# Antibody Fv variants against pumpkin fruit chymotrypsin inhibitor

The target is pumpkin fruit chymotrypsin inhibitor: MAEKSSWPELVGEDGEEAVKIIQQENPSLDVILMPRGQNWATLDCRPNRVRVFNDESGKVNSIPRIG

The starting Fv, numbered sequentially along each chain, is: VH: EVQLVESGGGLVQPGGSLRLSCAASGFTFSDYLMNWVRQAPGKGLEWVGEIESKSDGGTTHYAESVKGRFTISRDDSKNSLYLQMNSLKTEDTAVYYCARPPNLYDVITGEVNYESPWGQGTTVTVSS VL: DIVMTQTPLSLSVTPGQPASISCKSSQSLVFPDFPTMLNWVLQKPGQSPQRLIYEASNRDSGVPDRFSGSGSGTDFTLKISRVEAEDVGVYYCMQTFIPITFGQGTKLEIK

All structures and outcomes here come from computation, and none has been measured.

Candidate 1. Heavy D56S/D106I: a worse predicted binder than the starting design, which remains the baseline. Heavy Asp56 normally forms salt bridges with target Arg49 and Arg51, while heavy Asp106 lies against target Trp40. The variant cannot be placed on the target reliably, so its contacts are unknown. Removing the charge that faces the arginines is a reasonable suspect.

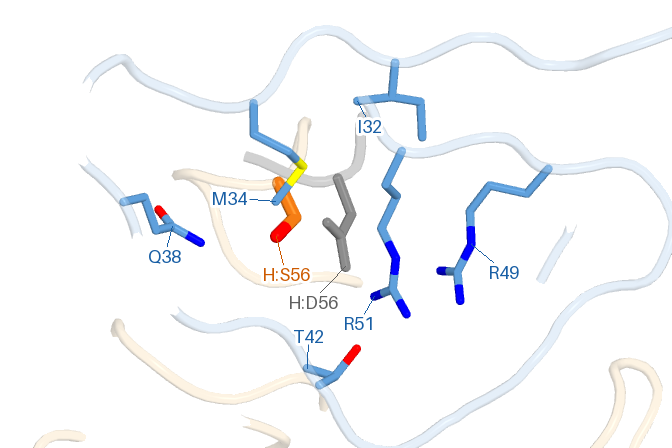
Heavy D56S, with the old side chain in gray, the new one in orange, and target residues including Arg49 and Arg51 in blue. These views use one predicted model apiece and draw its polar contacts as dashes; the text follows the consensus of the predictions, so the two can differ.

Candidate 2. As a result of heavy P102H/Y105F, a great deal of predicted affinity is gained, and this becomes the baseline. In CDR-H3, Pro102 touches only target Leu43, whereas histidine spans Thr42, Leu43 and Asp44. Heavy Phe105 keeps the tyrosine's packing and its main-chain hydrogen bond to target Ala41. Nearby, heavy Leu33 takes over from heavy Leu104 against target Thr42. The histidine's wider coverage is the likelier cause, although the replacements are not tested apart.

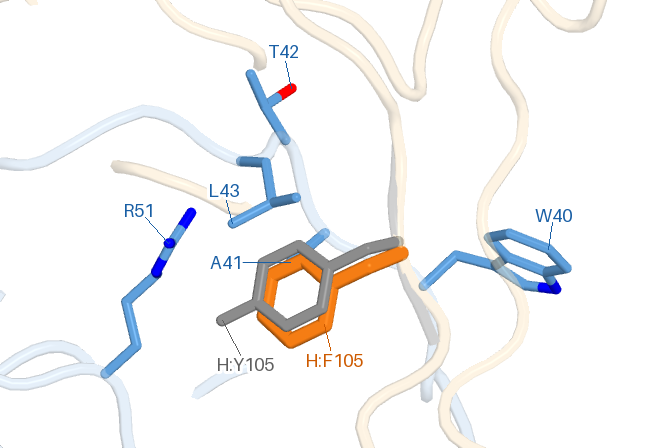
Heavy Y105F beside target Ala41, Thr42 and Leu43.

Candidate 3. Predicted affinity for heavy H102I/V107L is compromised. Heavy Ile102 reaches the same residues as the histidine, and heavy Leu107, like the valine, sits against target Asn39, Phe53 and Ser62. Heavy Leu33 loses its hold on target Thr42 and Asp44, but other contacts form elsewhere, so the contacts offer no clear explanation.

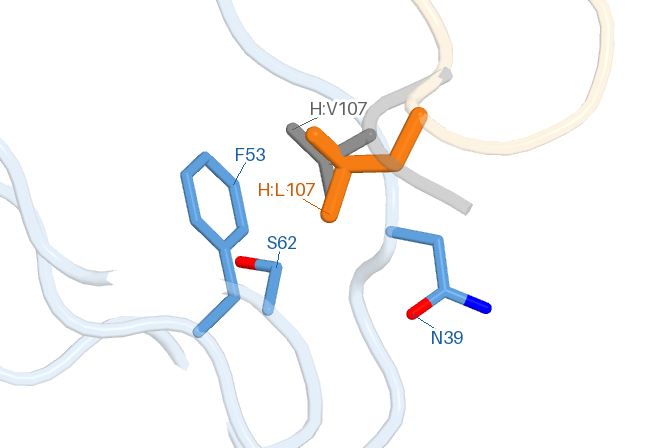
Heavy V107L among target Asn39, Phe53 and Ser62.

Candidate 4. The modelled interface after light E55D/F97Y is plausibly less stable. Shortening light Glu55 in CDR-L2 removes a marginal contact with target Leu43, while light Tyr97 in CDR-L3 stays on target Cys45 as the phenylalanine does. An added hydroxyl may be unwelcome by that nonpolar side chain, but such small changes do not settle the cause.

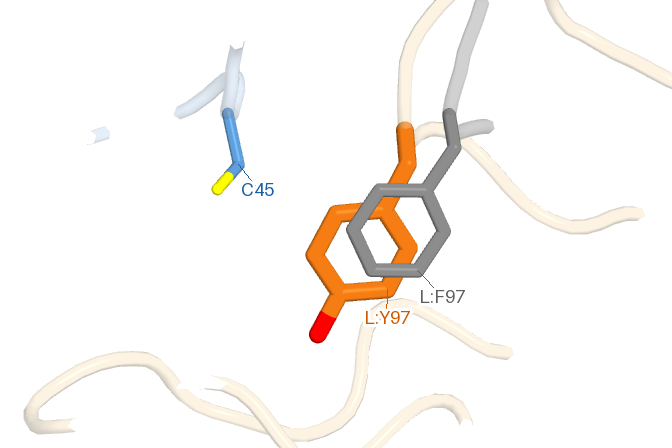
Light F97Y next to target Cys45.

Candidate 5. Versus the baseline, heavy D106E/light F97V is predicted to be the weaker binder. The longer heavy Glu106 keeps target Trp40 and adds a hydrogen bond to Asn39. Light Val97, however, only grazes target Cys45 and Pro47, and heavy Ile108 and light Phe31 each give up some packing. The new bond apparently does not make up for these losses.

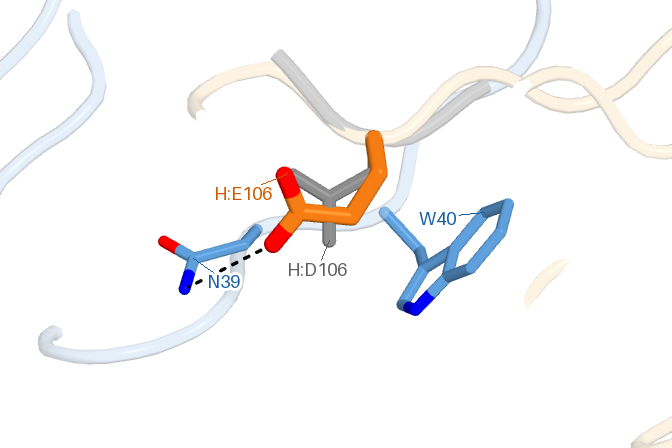
Heavy D106E with target Asn39 and Trp40.

Candidate 6. Heavy D106S/light F97D: a worse binder by prediction. Heavy Ser106 still rests on target Trp40, but light Asp97 scarcely reaches target Cys45, and light Met37 leaves target Asp44. Every candidate that replaces light Phe97 has fallen behind, which suggests a preference for a plain aromatic ring there, though each also carries another replacement.

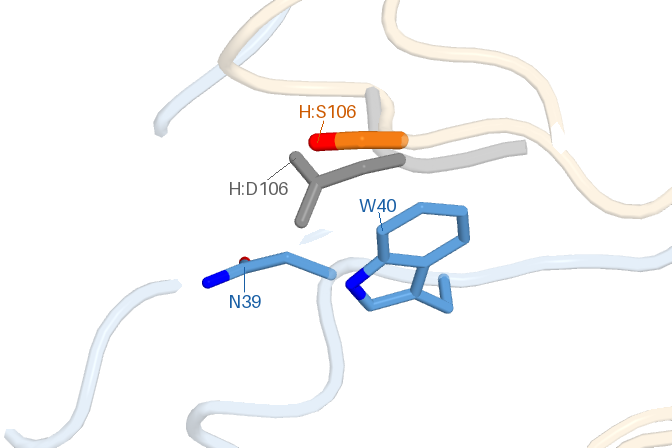
Heavy D106S with target Asn39 and Trp40.

Candidate 7. With heavy D31R/H102Y, computed affinity is gained, and both replacements enter the baseline. In CDR-H1, Asp31 only brushes target Thr42, whereas arginine lies against target Trp40, whose broad indole suits a long side chain. Heavy Tyr102 covers target Leu43 and Asp44 but releases Thr42. Heavy Glu52 also gains a salt bridge to target Arg49, while heavy Asp106 eases off the tryptophan. Either replacement could account for the gain.

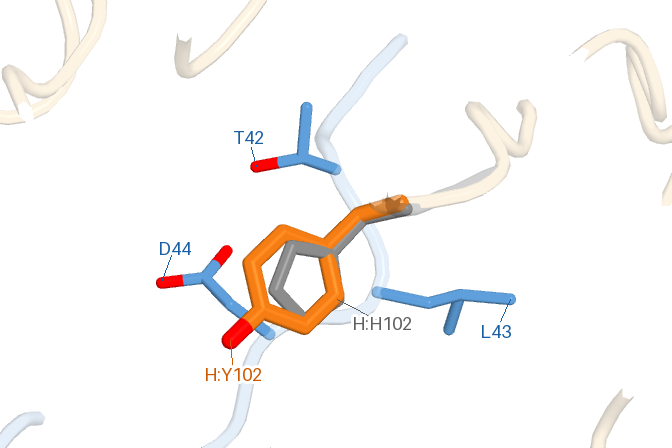
Heavy H102Y beside target Thr42, Leu43 and Asp44.

Candidate 8. Expected affinity for heavy Y102H/F105I is essentially unaltered, so the baseline stands. Heavy His102 meets target Leu43 and Asp44 just as the tyrosine does. Heavy Ile105 loses target Thr42 but keeps Ala41 and Leu43, along with the main-chain bond to Ala41, which needs no particular side chain. An aromatic ring at heavy 105 seems dispensable.

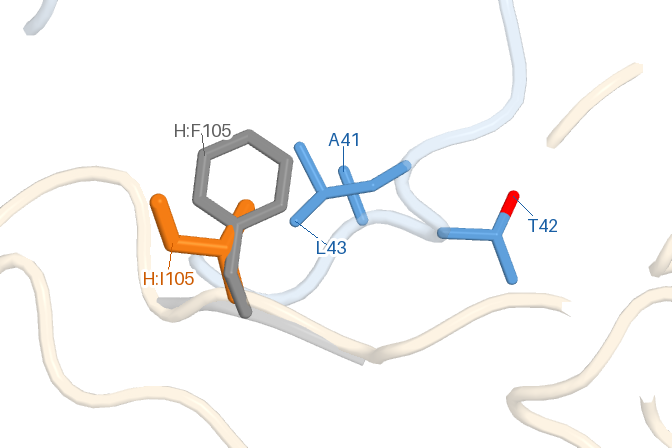
Heavy F105I beside target Ala41, Thr42 and Leu43.

Candidate 9. After heavy F105I/light P32L, the modelled interface is plausibly more stable, and this variant becomes the baseline. Heavy Ile105 again gives up target Thr42 and holds Ala41 and Leu43. In CDR-L1, Pro32 makes no lasting contact, but leucine reaches target Ser5 and Ile66, and light Phe34 joins it on that isoleucine. This enlarged hydrophobic patch is the probable source of the gain, although the leucine is never tested alone.

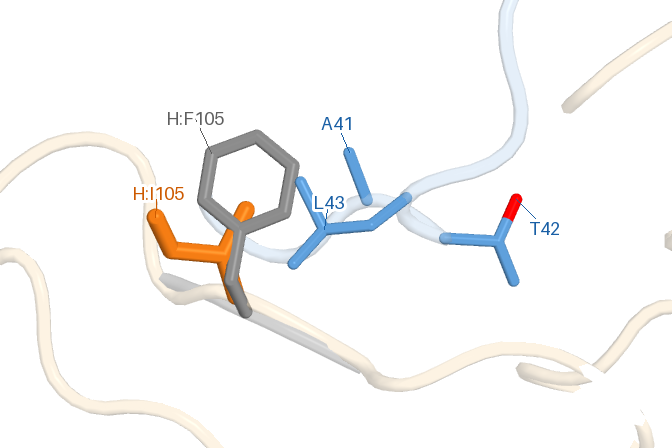
Heavy F105I in this candidate, with target Ala41, Thr42 and Leu43.

Candidate 10. Against the baseline, heavy E50W/D56S is expected to be the weaker binder. In CDR-H2, Glu50 pairs with target Arg46, and heavy Asp56 pairs with target Arg49 and Arg51 while hydrogen-bonding to Thr42. Tryptophan and serine leave only glancing contacts in their place. Heavy Glu52 picks up target Arg49, but that appears too little to satisfy this basic surface.

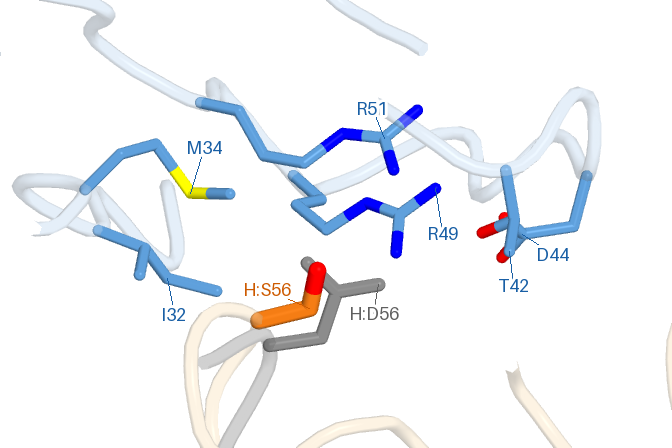
Heavy D56S with target Ile32, Met34, Thr42, Arg49 and Arg51.

Candidate 11. Heavy R31I/light F31M: no real change in predicted binding, and neither is kept. Heavy Ile31 takes the arginine's place on target Trp40, suggesting that this contact depends more on packing than on charge. Light Met31 holds target Cys45 and Pro47 but lacks the phenylalanine's contact with Ile66. Heavy Asp106 returns to target Trp40, which may offset that loss.

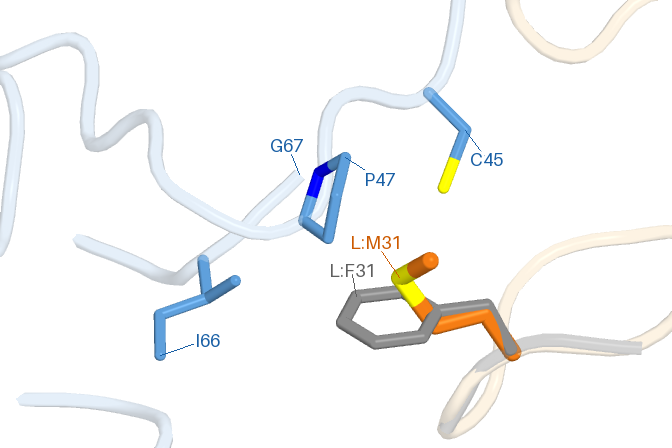
Light F31M among target Cys45, Pro47, Ile66 and Gly67.

Candidate 12. As a result of heavy D56E/I105Y, predicted affinity is lost. Heavy Glu56 preserves the salt bridges to target Arg49 and Arg51 and reaches Met34, but it lacks the aspartate's hydrogen bond to Thr42. Heavy Tyr105 makes the same contacts as isoleucine. The acid's length may matter as well as its charge, or the tyrosine may fit less comfortably.

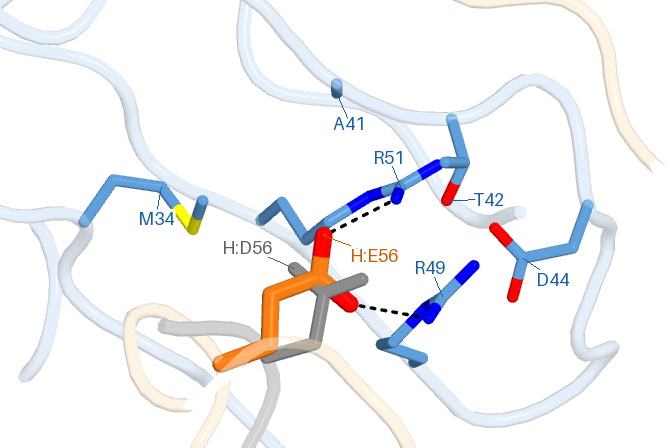
Heavy D56E with target Met34, Thr42, Arg49 and Arg51.

Candidate 13. Computed affinity for heavy R31F/E50Q is about unaltered, leaving the baseline in place. Heavy Phe31 rests on target Trp40 as the arginine does, and heavy Asp106 and Glu111 close in on the same ring. Heavy Gln50 forfeits the salt bridge to target Arg46. That bridge may be expendable, or the extra packing may mask its loss.

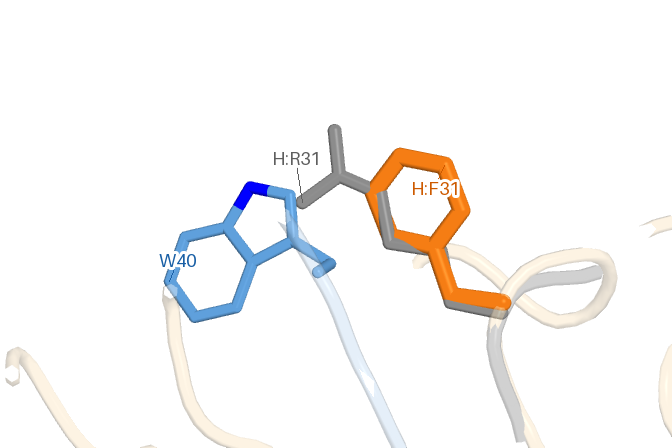
Heavy R31F next to target Trp40.

Candidate 14. The interface after heavy S55F/Y102D is predicted to be far less stable. Heavy Phe55 stays against target Pro35 but cannot make the serine's hydrogen bond to Gln38. Heavy Asp102 bonds to the backbone of target Asp44, yet abandons Leu43 and brings its negative charge close to the Asp44 carboxylate. Heavy Leu104 and Val107 lose packing too, so repulsion and a loosened CDR-H3 probably both contribute.

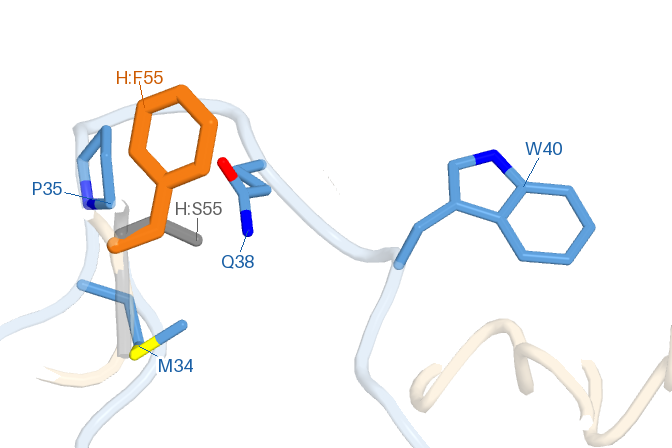
Heavy S55F with target Met34, Pro35, Gln38 and Trp40.

Candidate 15. Versus the baseline, heavy R31M/I108L is modelled as a roughly equal binder and is not carried forward. Heavy Met31 is another sizeable side chain that can stand in for arginine on target Trp40. Heavy Leu108 touches target Asn39 and Asn61 just as isoleucine does, so the change in branching seems to matter little.

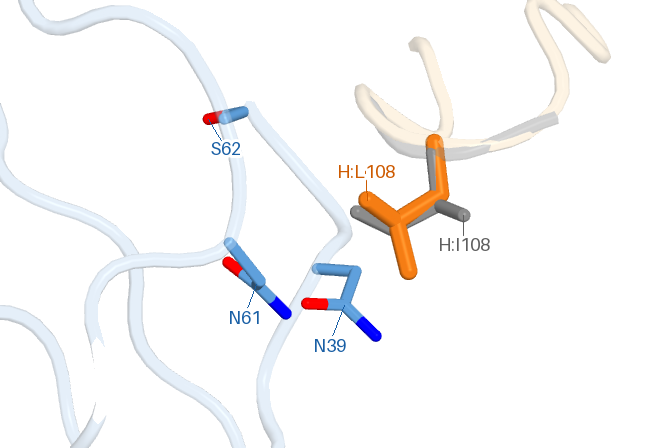
Heavy I108L near target Asn39, Asn61 and Ser62.

Candidate 16. Heavy Y102N/D106W: a far worse predicted binder. Heavy Asn102 trades the tyrosine's packing against target Leu43 for a hydrogen bond to its backbone. Heavy Trp106 presses on target Asn39 and Trp40, which the aspartate only skims, while heavy Val107 loses target Ser62 and heavy Ile108 loses target Asn39. Asparagine is neutral, so uncovering the target leucine may be costly even without repulsion, though the bulky tryptophan could share the blame.

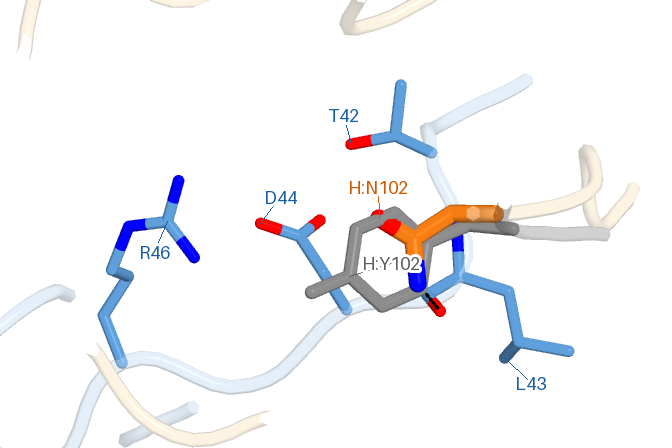
Heavy Y102N with target Thr42, Leu43, Asp44 and Arg46.

Candidate 17. With heavy Y102D/V107K, a great deal of computed affinity is lost. Heavy Asp102 again leaves target Leu43 and sits near the like charge of Asp44. Heavy Lys107 retains the main-chain bond to target Asn39 and the contact with Phe53, but exchanges Ser62 for Ala41. Putting a charge where the valine packs may add to the penalty.

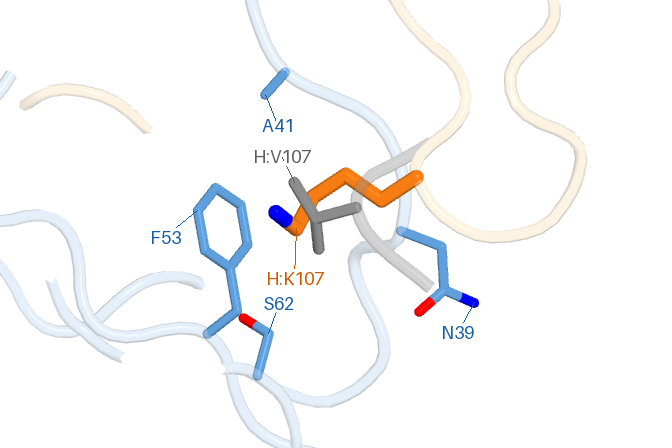
Heavy V107K among target Asn39, Ala41, Phe53 and Ser62.

Candidate 18. Predicted affinity for heavy S55Q/light F31L is effectively unaltered, and the baseline holds. Heavy Gln55 keeps the serine's hydrogen bond to target Gln38, adds another to the Trp40 backbone and reaches Met34. Light Leu31 stays on target Cys45 and Pro47 but loses Ile66. These changes may cancel, or each may simply be small.

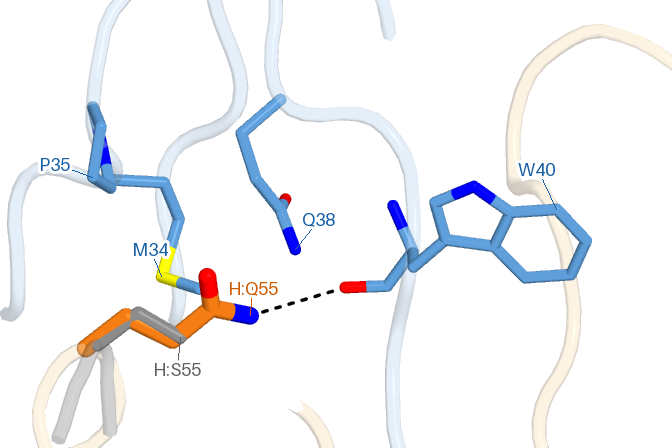
Heavy S55Q with target Met34, Pro35, Gln38 and Trp40.

The best design overall is candidate 9, which carries heavy D31R/P102Y/Y105I and light P32L relative to the start. Its interface is modelled with confidence, and it is predicted to bind far better than the starting Fv.

Its sequence is: VH: EVQLVESGGGLVQPGGSLRLSCAASGFTFSRYLMNWVRQAPGKGLEWVGEIESKSDGGTTHYAESVKGRFTISRDDSKNSLYLQMNSLKTEDTAVYYCARPYNLIDVITGEVNYESPWGQGTTVTVSS VL: DIVMTQTPLSLSVTPGQPASISCKSSQSLVFLDFPTMLNWVLQKPGQSPQRLIYEASNRDSGVPDRFSGSGSGTDFTLKISRVEAEDVGVYYCMQTFIPITFGQGTKLEIK

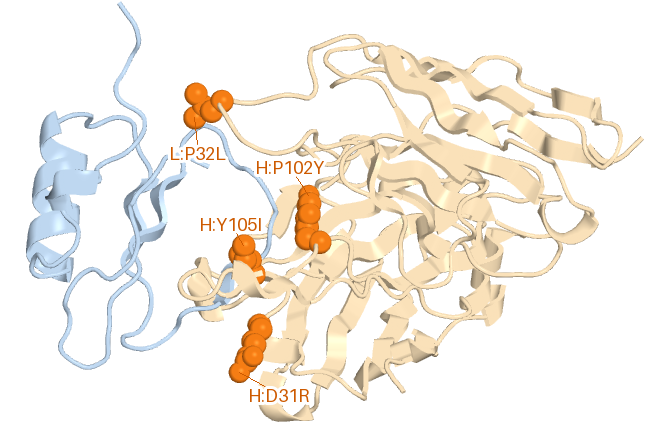
The final complex, with the target in pale blue, the Fv in pale orange and side chains that differ from the start as orange spheres.

The predictions favor a CDR-H3 that pairs its backbone with the target's, through heavy 103, 105 and 107 against target Leu43, Ala41 and Asn39. Along that stretch they prefer tyrosine or histidine at heavy 102 to cover target Leu43 and Asp44, isoleucine or phenylalanine at heavy 105, and valine at heavy 107. Target Trp40 accepts arginine, isoleucine, phenylalanine or methionine at heavy 31.

They also favor an acidic CDR-H2 facing the target's arginines, especially heavy Asp56 against target Arg49 and Arg51, with heavy Glu50 apparently less critical. On the light chain, hydrophobic side chains at 31, 32 and 34, together with Phe97, suit the patch around target Cys45 and Ile66.

Because the replacements come in pairs, these preferences remain inferences. The largest predicted losses all accompany a short polar or acidic residue at heavy 102, making that the main thing to avoid, followed by replacing heavy Asp56 or light Phe97.